# Editing a minibinder against a NUDIX domain protein

The target was a NUDIX domain-containing protein from Flavobacteriaceae.

Target sequence: MQTKKYIRKSKLLAIKDSDILVLEKNKNSKRYVLAGGFLKKGESPEQALVREVQEETGVNLIAGDVKYYSSSMIIGKKKEEIRYYYLLLNNNLEFSNMEPQNFKSVKWVKWTKAMKYLNKHDKNTVERFYNHKI

Starting binder: MITLKELPKLFLKTPSEEAVEIAFEVVRELKKEGKTPLSKYTIPEGILIAGKNKNGEYEMVFVNLSVLEEQ

In silico complex, binder last:
Amino acid sequence: MQTKKYIRKSKLLAIKDSDILVLEKNKNSKRYVLAGGFLKKGESPEQALVREVQEETGVNLIAGDVKYYSSSMIIGKKKEEIRYYYLLLNNNLEFSNMEPQNFKSVKWVKWTKAMKYLNKHDKNTVERFYNHKI
Amino acid sequence: MITLKELPKLFLKTPSEEAVEIAFEVVRELKKEGKTPLSKYTIPEGILIAGKNKNGEYEMVFVNLSVLEEQ
């Protein structure tokens, strides 16, 4: 079995009408991320998503709550990465900031405003979802 | 062909590691060749769409399509 040579992350695209769930990073400049993070060795993308969402927000997702949406690949000079994106359309859940050392807040933000502070790959995925494009 | 507008009505599956490896190979080839139009590739577990976007940036979109489970 060959070892994996690329970074793997799972990301939650939680949707409530025109709002998306974002985590504001605890940094001087305003930056948003989607909930989620790196896969651990031996984890499936779904397992990593559930673990990271629980750790960051206190919400315990089950596999039936989310749908795989798409992936984005990043091929740079020094690294390759894949981000697995999962949709959560049931938005009655209450997300809390369970990692205040890493995040200033966990909040619902209108997608068009949120895109100003997301990295380009998460931004492109959000835009594609709301504009119904590939 | 299924458009992204139709995806909310489908159950998609996370791509296998094999499908992901194939997708990386395709995107590496596109970057090496400098190709500009989006290309669509059917691979075992989905549709890979790769190329230059409308902003002139290279990107890849991997859509894992599966037969719907009507439940």

All structures and effects on binding were computational predictions, not measurements.

## 1. L4F, E17D and F24Y

The binder edits L4F, E17D and F24Y together ranked higher than the start. In helix 1, Phe4 gave up leucine's packing against target Arg128 and Ile134. In helix 2, Asp17 kept the salt bridge to target Arg8 but lost Lys4, while Tyr24 traded packing on target Ile82 for a hydrogen bond to the Glu81 backbone.

The binder also shifted, pairing its Tyr58 backbone with target Ile75. No single edit could be credited, and all three passed into the parent sequence, the base for further edits.

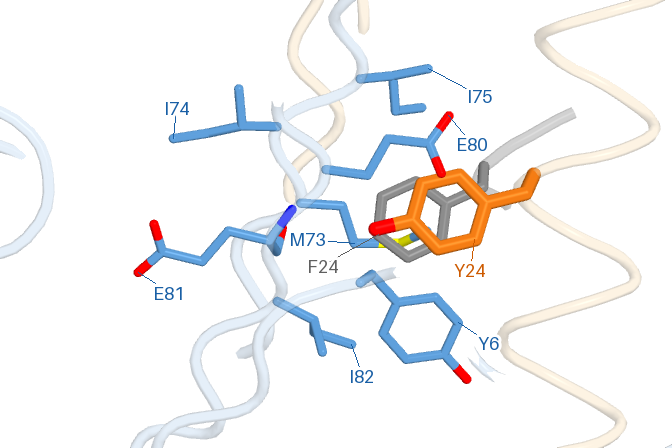
F24Y, with the old side chain gray, the new one orange, and target residues including Tyr6, Met73 and Glu81 blue. These views use one predicted model apiece and draw its polar contacts as dashes; the text goes by what most predictions agree on, which may be fewer bonds.

## 2. F62P

F62P, in strand 3, was predicted to diminish binding sharply and was dropped. The Phe62 backbone had hydrogen-bonded to target Ser70 and Ser71, whereas proline only packed against Tyr68 and Ser70. Proline lacks a backbone NH and fits strands poorly, so it probably disrupted the pairing between the two proteins.

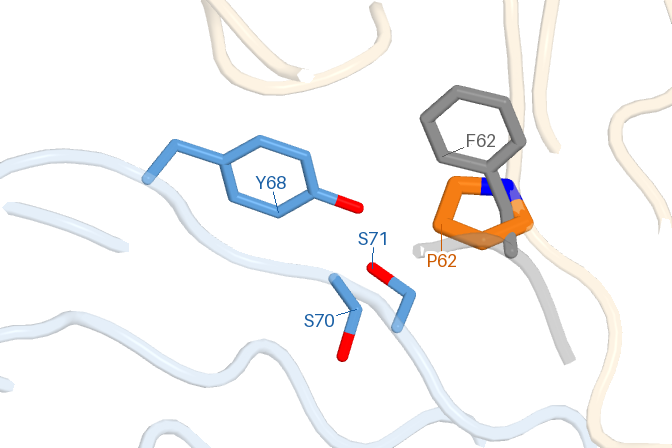
F62P beside target Tyr68, Ser70 and Ser71.

## 3. E21R

With E21R in helix 2, predicted affinity decreased steeply, so the parent sequence stayed. Glu21 had only grazed target Tyr6, and arginine found no lasting partner. The binder shifted, and its Tyr24 lost target Ile75. A positive charge may have been unwelcome on a helix facing target Lys4 and Arg8.

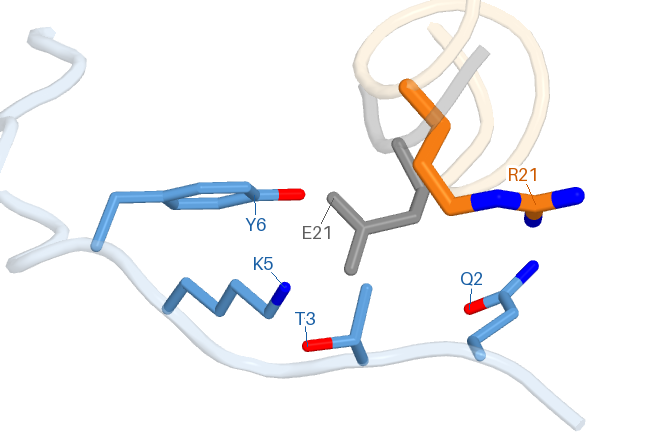
E21R with target Gln2, Thr3, Lys5 and Tyr6.

## 4. F11A

The helix 1 mutant F11A ranked lower and was set aside. The phenylalanine ring had rested on target Ser71 and Met73, which alanine apparently could not reach. Binder Asn64 also lost its hydrogen bonds to target Tyr68 and Tyr69, and new packing elsewhere along helix 1 did not compensate.

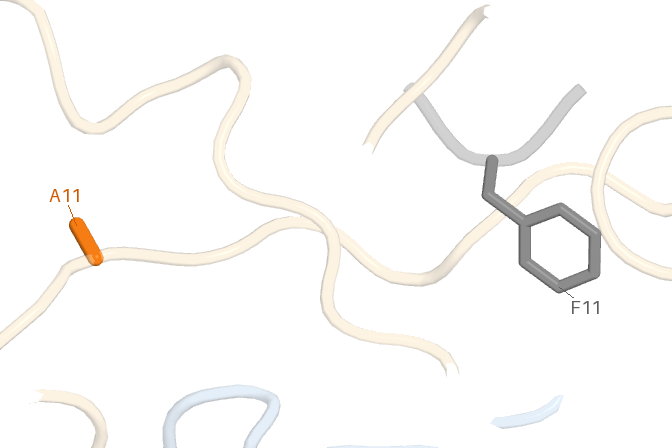
F11A, with the old binder overlaid on the new pose.

## 5. E59D

E59D, in strand 3, was predicted to be highly damaging and was not kept. Glu59 had brushed target Ser72, Met73 and Arg128, while aspartate formed a salt bridge with Arg128. However, the binder moved, its Ile47 and Ile49 leaving target Ile134 and its Glu57 leaving target Ile74. The shorter side chain may have gained its bridge at the cost of more useful packing.

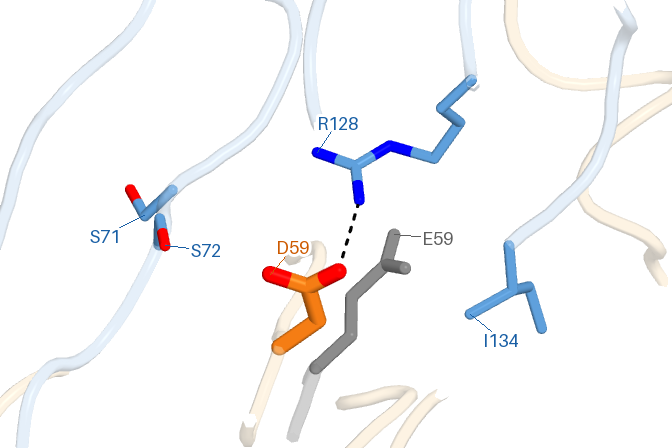
E59D near target Ser72, Arg128 and Ile134, with the old binder overlaid on the new pose.

## 6. Y24M

Y24M was predicted to boost binding and joined the parent sequence. Methionine retained tyrosine's packing against target Tyr6, Met73, Ile75 and Glu80, replaced the hydrogen bond to Glu81 with packing, and reached Ile82. A flexible, nonpolar side chain seemed to fit this largely hydrophobic patch better than a rigid ring with a hydroxyl.

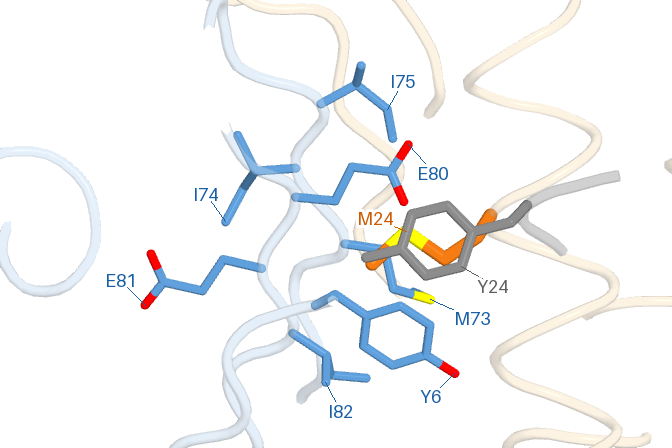
Y24M among target residues including Tyr6, Met73, Ile75 and Ile82.

## 7. L38F

The loop edit L38F ranked far below the new parent sequence and was discarded. Leucine had made no persistent contact, whereas phenylalanine reached target Ile134. As the binder shifted, its Phe11 lost target Met73 and its Asn55 lost target Lys120, suggesting that the ring drew it into a poorer position.

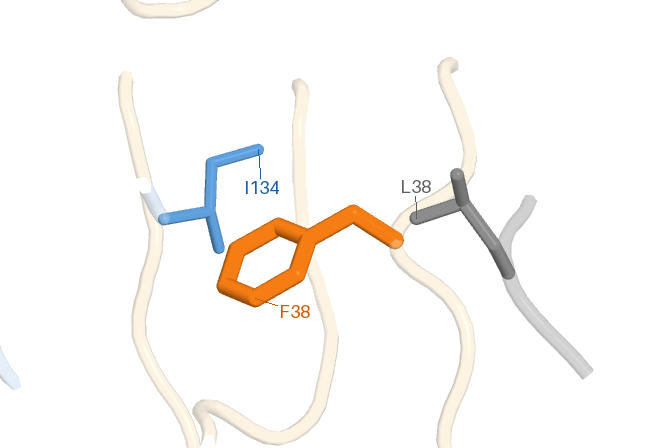
L38F beside target Ile134, with the old binder overlaid on the new pose.

## 8. A23S

The helix 2 mutant A23S was predicted to bind much worse, so alanine remained. Both residues touched target Met73, but serine probably paid a price for placing a hydroxyl against that nonpolar side chain, and it generally favors helices less. Binder Val67 also lost target Tyr69 and Leu87.

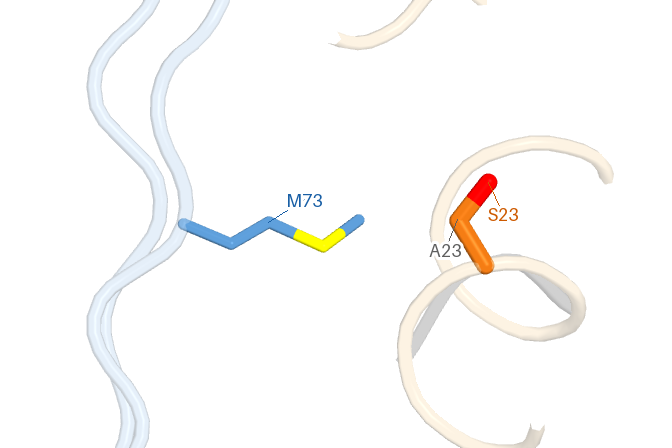
A23S next to target Met73.

## 9. P8L

Predicted affinity increased with P8L, which entered the parent sequence. Neither residue held a contact with the target, so the interface did not explain the gain. Replacing proline may have steadied helix 1.

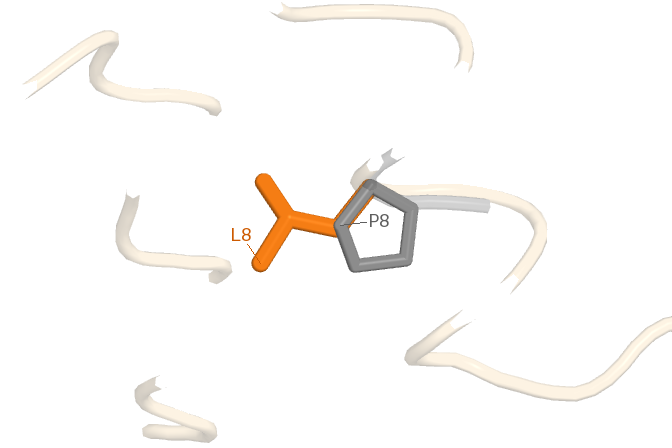
The P8L site in the binder.

## 10. K13R, K35Y and A50L

Combining K13R, K35Y and A50L gave a mutant that ranked far lower and went no further. Binder Lys13 had lightly touched target Tyr68, but arginine did not. Loop position 35 and strand 2 position 50 had no stable target contacts before or after, yet the binder docked differently. The bulkier Leu50 might have disturbed the fold, though it was never tested alone.

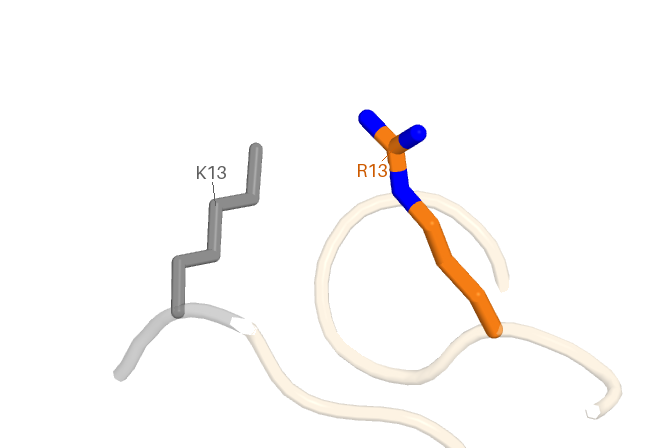
K13R, with the old binder overlaid on the new pose.

## 11. Y41F

Y41F, in strand 1, was predicted to be tolerated, ranking about level with the parent sequence. Neither ring engaged the target, so the hydroxyl seemed to matter little. Tyrosine was retained.

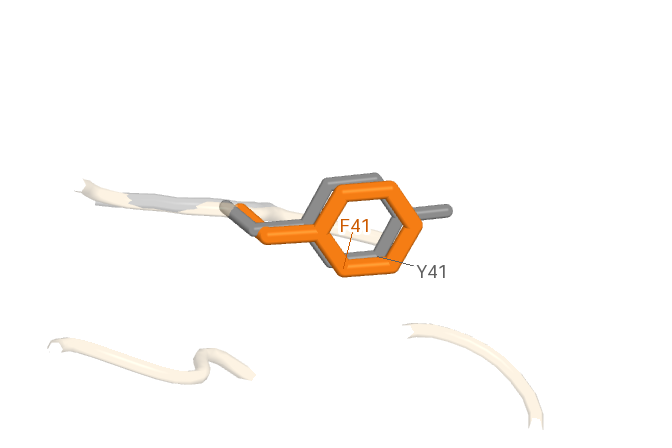
The Y41F site in the binder.

## 12. K40L

K40L, also in strand 1, greatly decreased predicted affinity and was rejected. Lysine had no regular target partner, while leucine packed against target Ser71 and Met73 and paired its backbone with Ser71. Binder strand 3 had been using this same edge, so the new contacts came with a different, apparently poorer, binding arrangement.

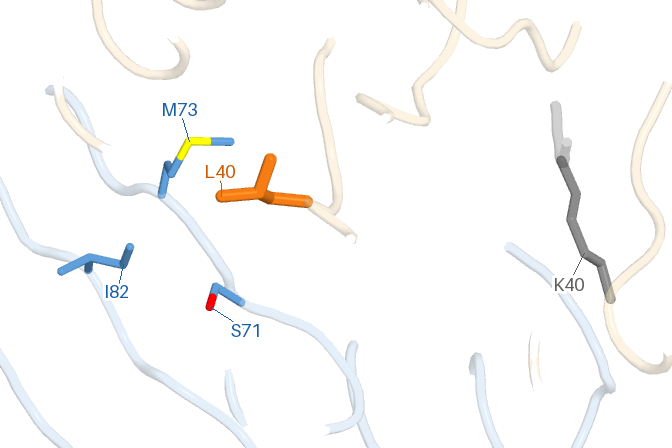
K40L with target Ser71, Met73 and Ile82, the old binder overlaid on the new pose.

## 13. K13R, L38F and K40L

Together, K13R, L38F and K40L were predicted to be severely damaging, and none was adopted. Arg13 skimmed target Tyr68 as lysine had, and Phe38 gained contact with target Arg128. Leu40 again took up target Ser71 and Met73 in an altered docking. L38F and K40L had each ranked far lower alone, and combining them brought no rescue.

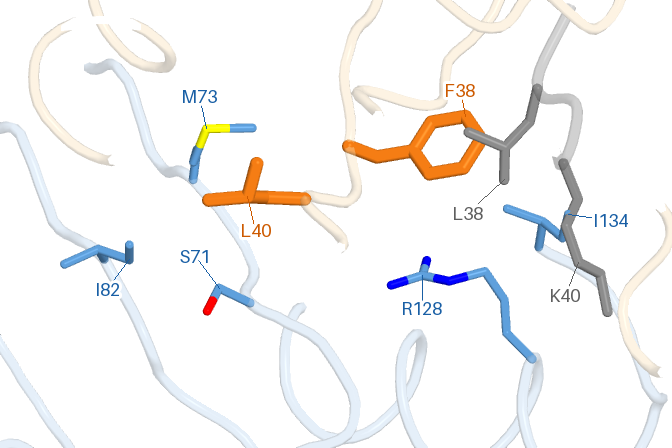
K40L and L38F with target residues including Ser71, Met73 and Arg128, the old binder overlaid on the new pose.

## 14. N64P

The strand 3 mutant N64P was predicted to bind far worse and was dropped. Asn64 had packed against target Tyr68 and Tyr69 and hydrogen-bonded to both backbones. Proline kept only the Tyr68 packing, and binder Phe62 lost its bond to target Ser70. As at position 62, broken strand pairing was the likely cause.

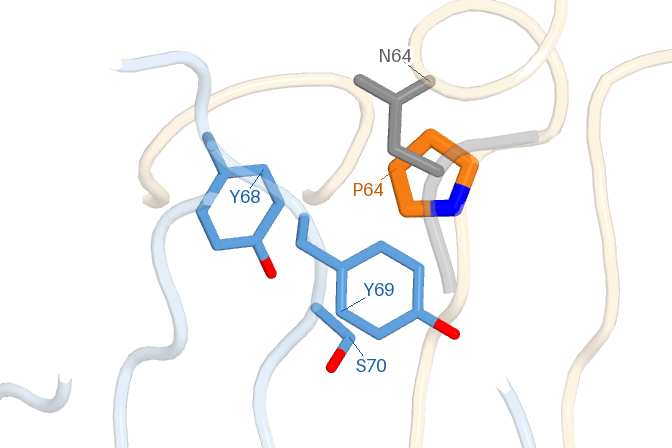
N64P beside target Tyr68, Tyr69 and Ser70.

## 15. E21D

E21D left predicted affinity essentially unchanged and was not carried forward. In this parent sequence, Glu21 both packed against and hydrogen-bonded to target Tyr6, and aspartate preserved the bond. Set beside the earlier arginine mutant, this suggested that an acidic group mattered more here than side chain length.

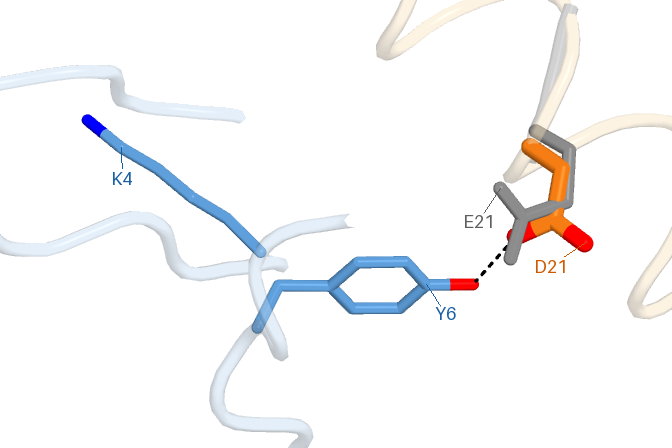
E21D near target Lys4 and Tyr6.

## 16. K13R

On its own, K13R ranked about the same as the parent sequence, which kept its lysine. Both positively charged loop residues made only glancing contact with target Tyr68. The losses in mutants 10 and 13 therefore probably came from the accompanying edits.

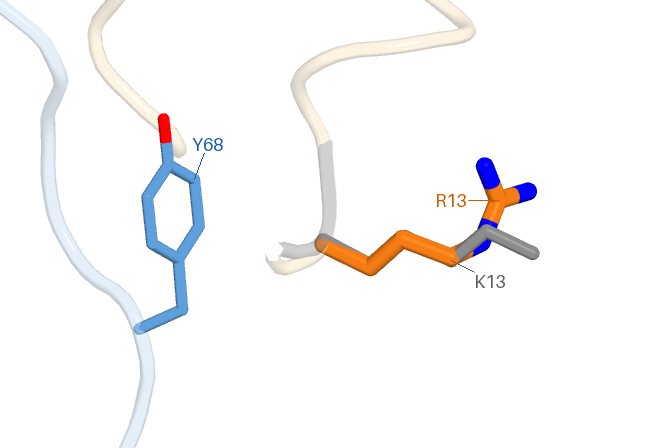
K13R beside target Tyr68.

## What the predictions favored

The best design carried L4F, P8L, E17D and F24M (by way of tyrosine). It ranked far higher than the start, with a confidently predicted interface.

Final binder: MITFKELLKLFLKTPSDEAVEIAMEVVRELKKEGKTPLSKYTIPEGILIAGKNKNGEYEMVFVNLSVLEEQ

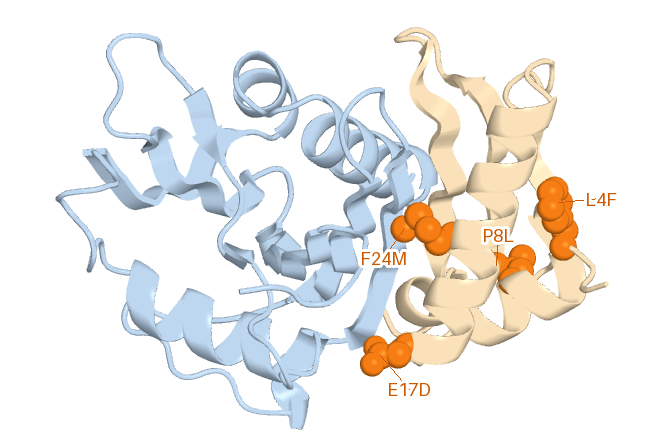
The final complex, with the target pale blue, the binder pale orange and side chains that differ from the start as orange spheres.

The predictions favored a binder strand paired along the target's Tyr69 to Ile75 edge, through the backbones of binder Tyr58, Met60, Phe62 and Asn64. Beside it, the target patch of Tyr6, Met73, Ile75 and Ile82 suited nonpolar binder residues: Val20, a small Ala23, a flexible Met24 and Val27. Binder position 11, against target Ser71, did better with a large ring than with alanine.

Polar contacts surrounded this core. Binder Asp17 formed salt bridges with target Lys4 and Arg8, and either acid at position 21 hydrogen-bonded to target Tyr6. Binder Thr14, Arg28, Glu57 and Glu70 added further polar links, though these were never edited.

The changes to avoid were proline in the pairing strand, serine at 23, arginine at 21 and a shorter acid at 59. The predictions also disfavored Phe38 and Leu40, whose new contacts came with a displaced binder.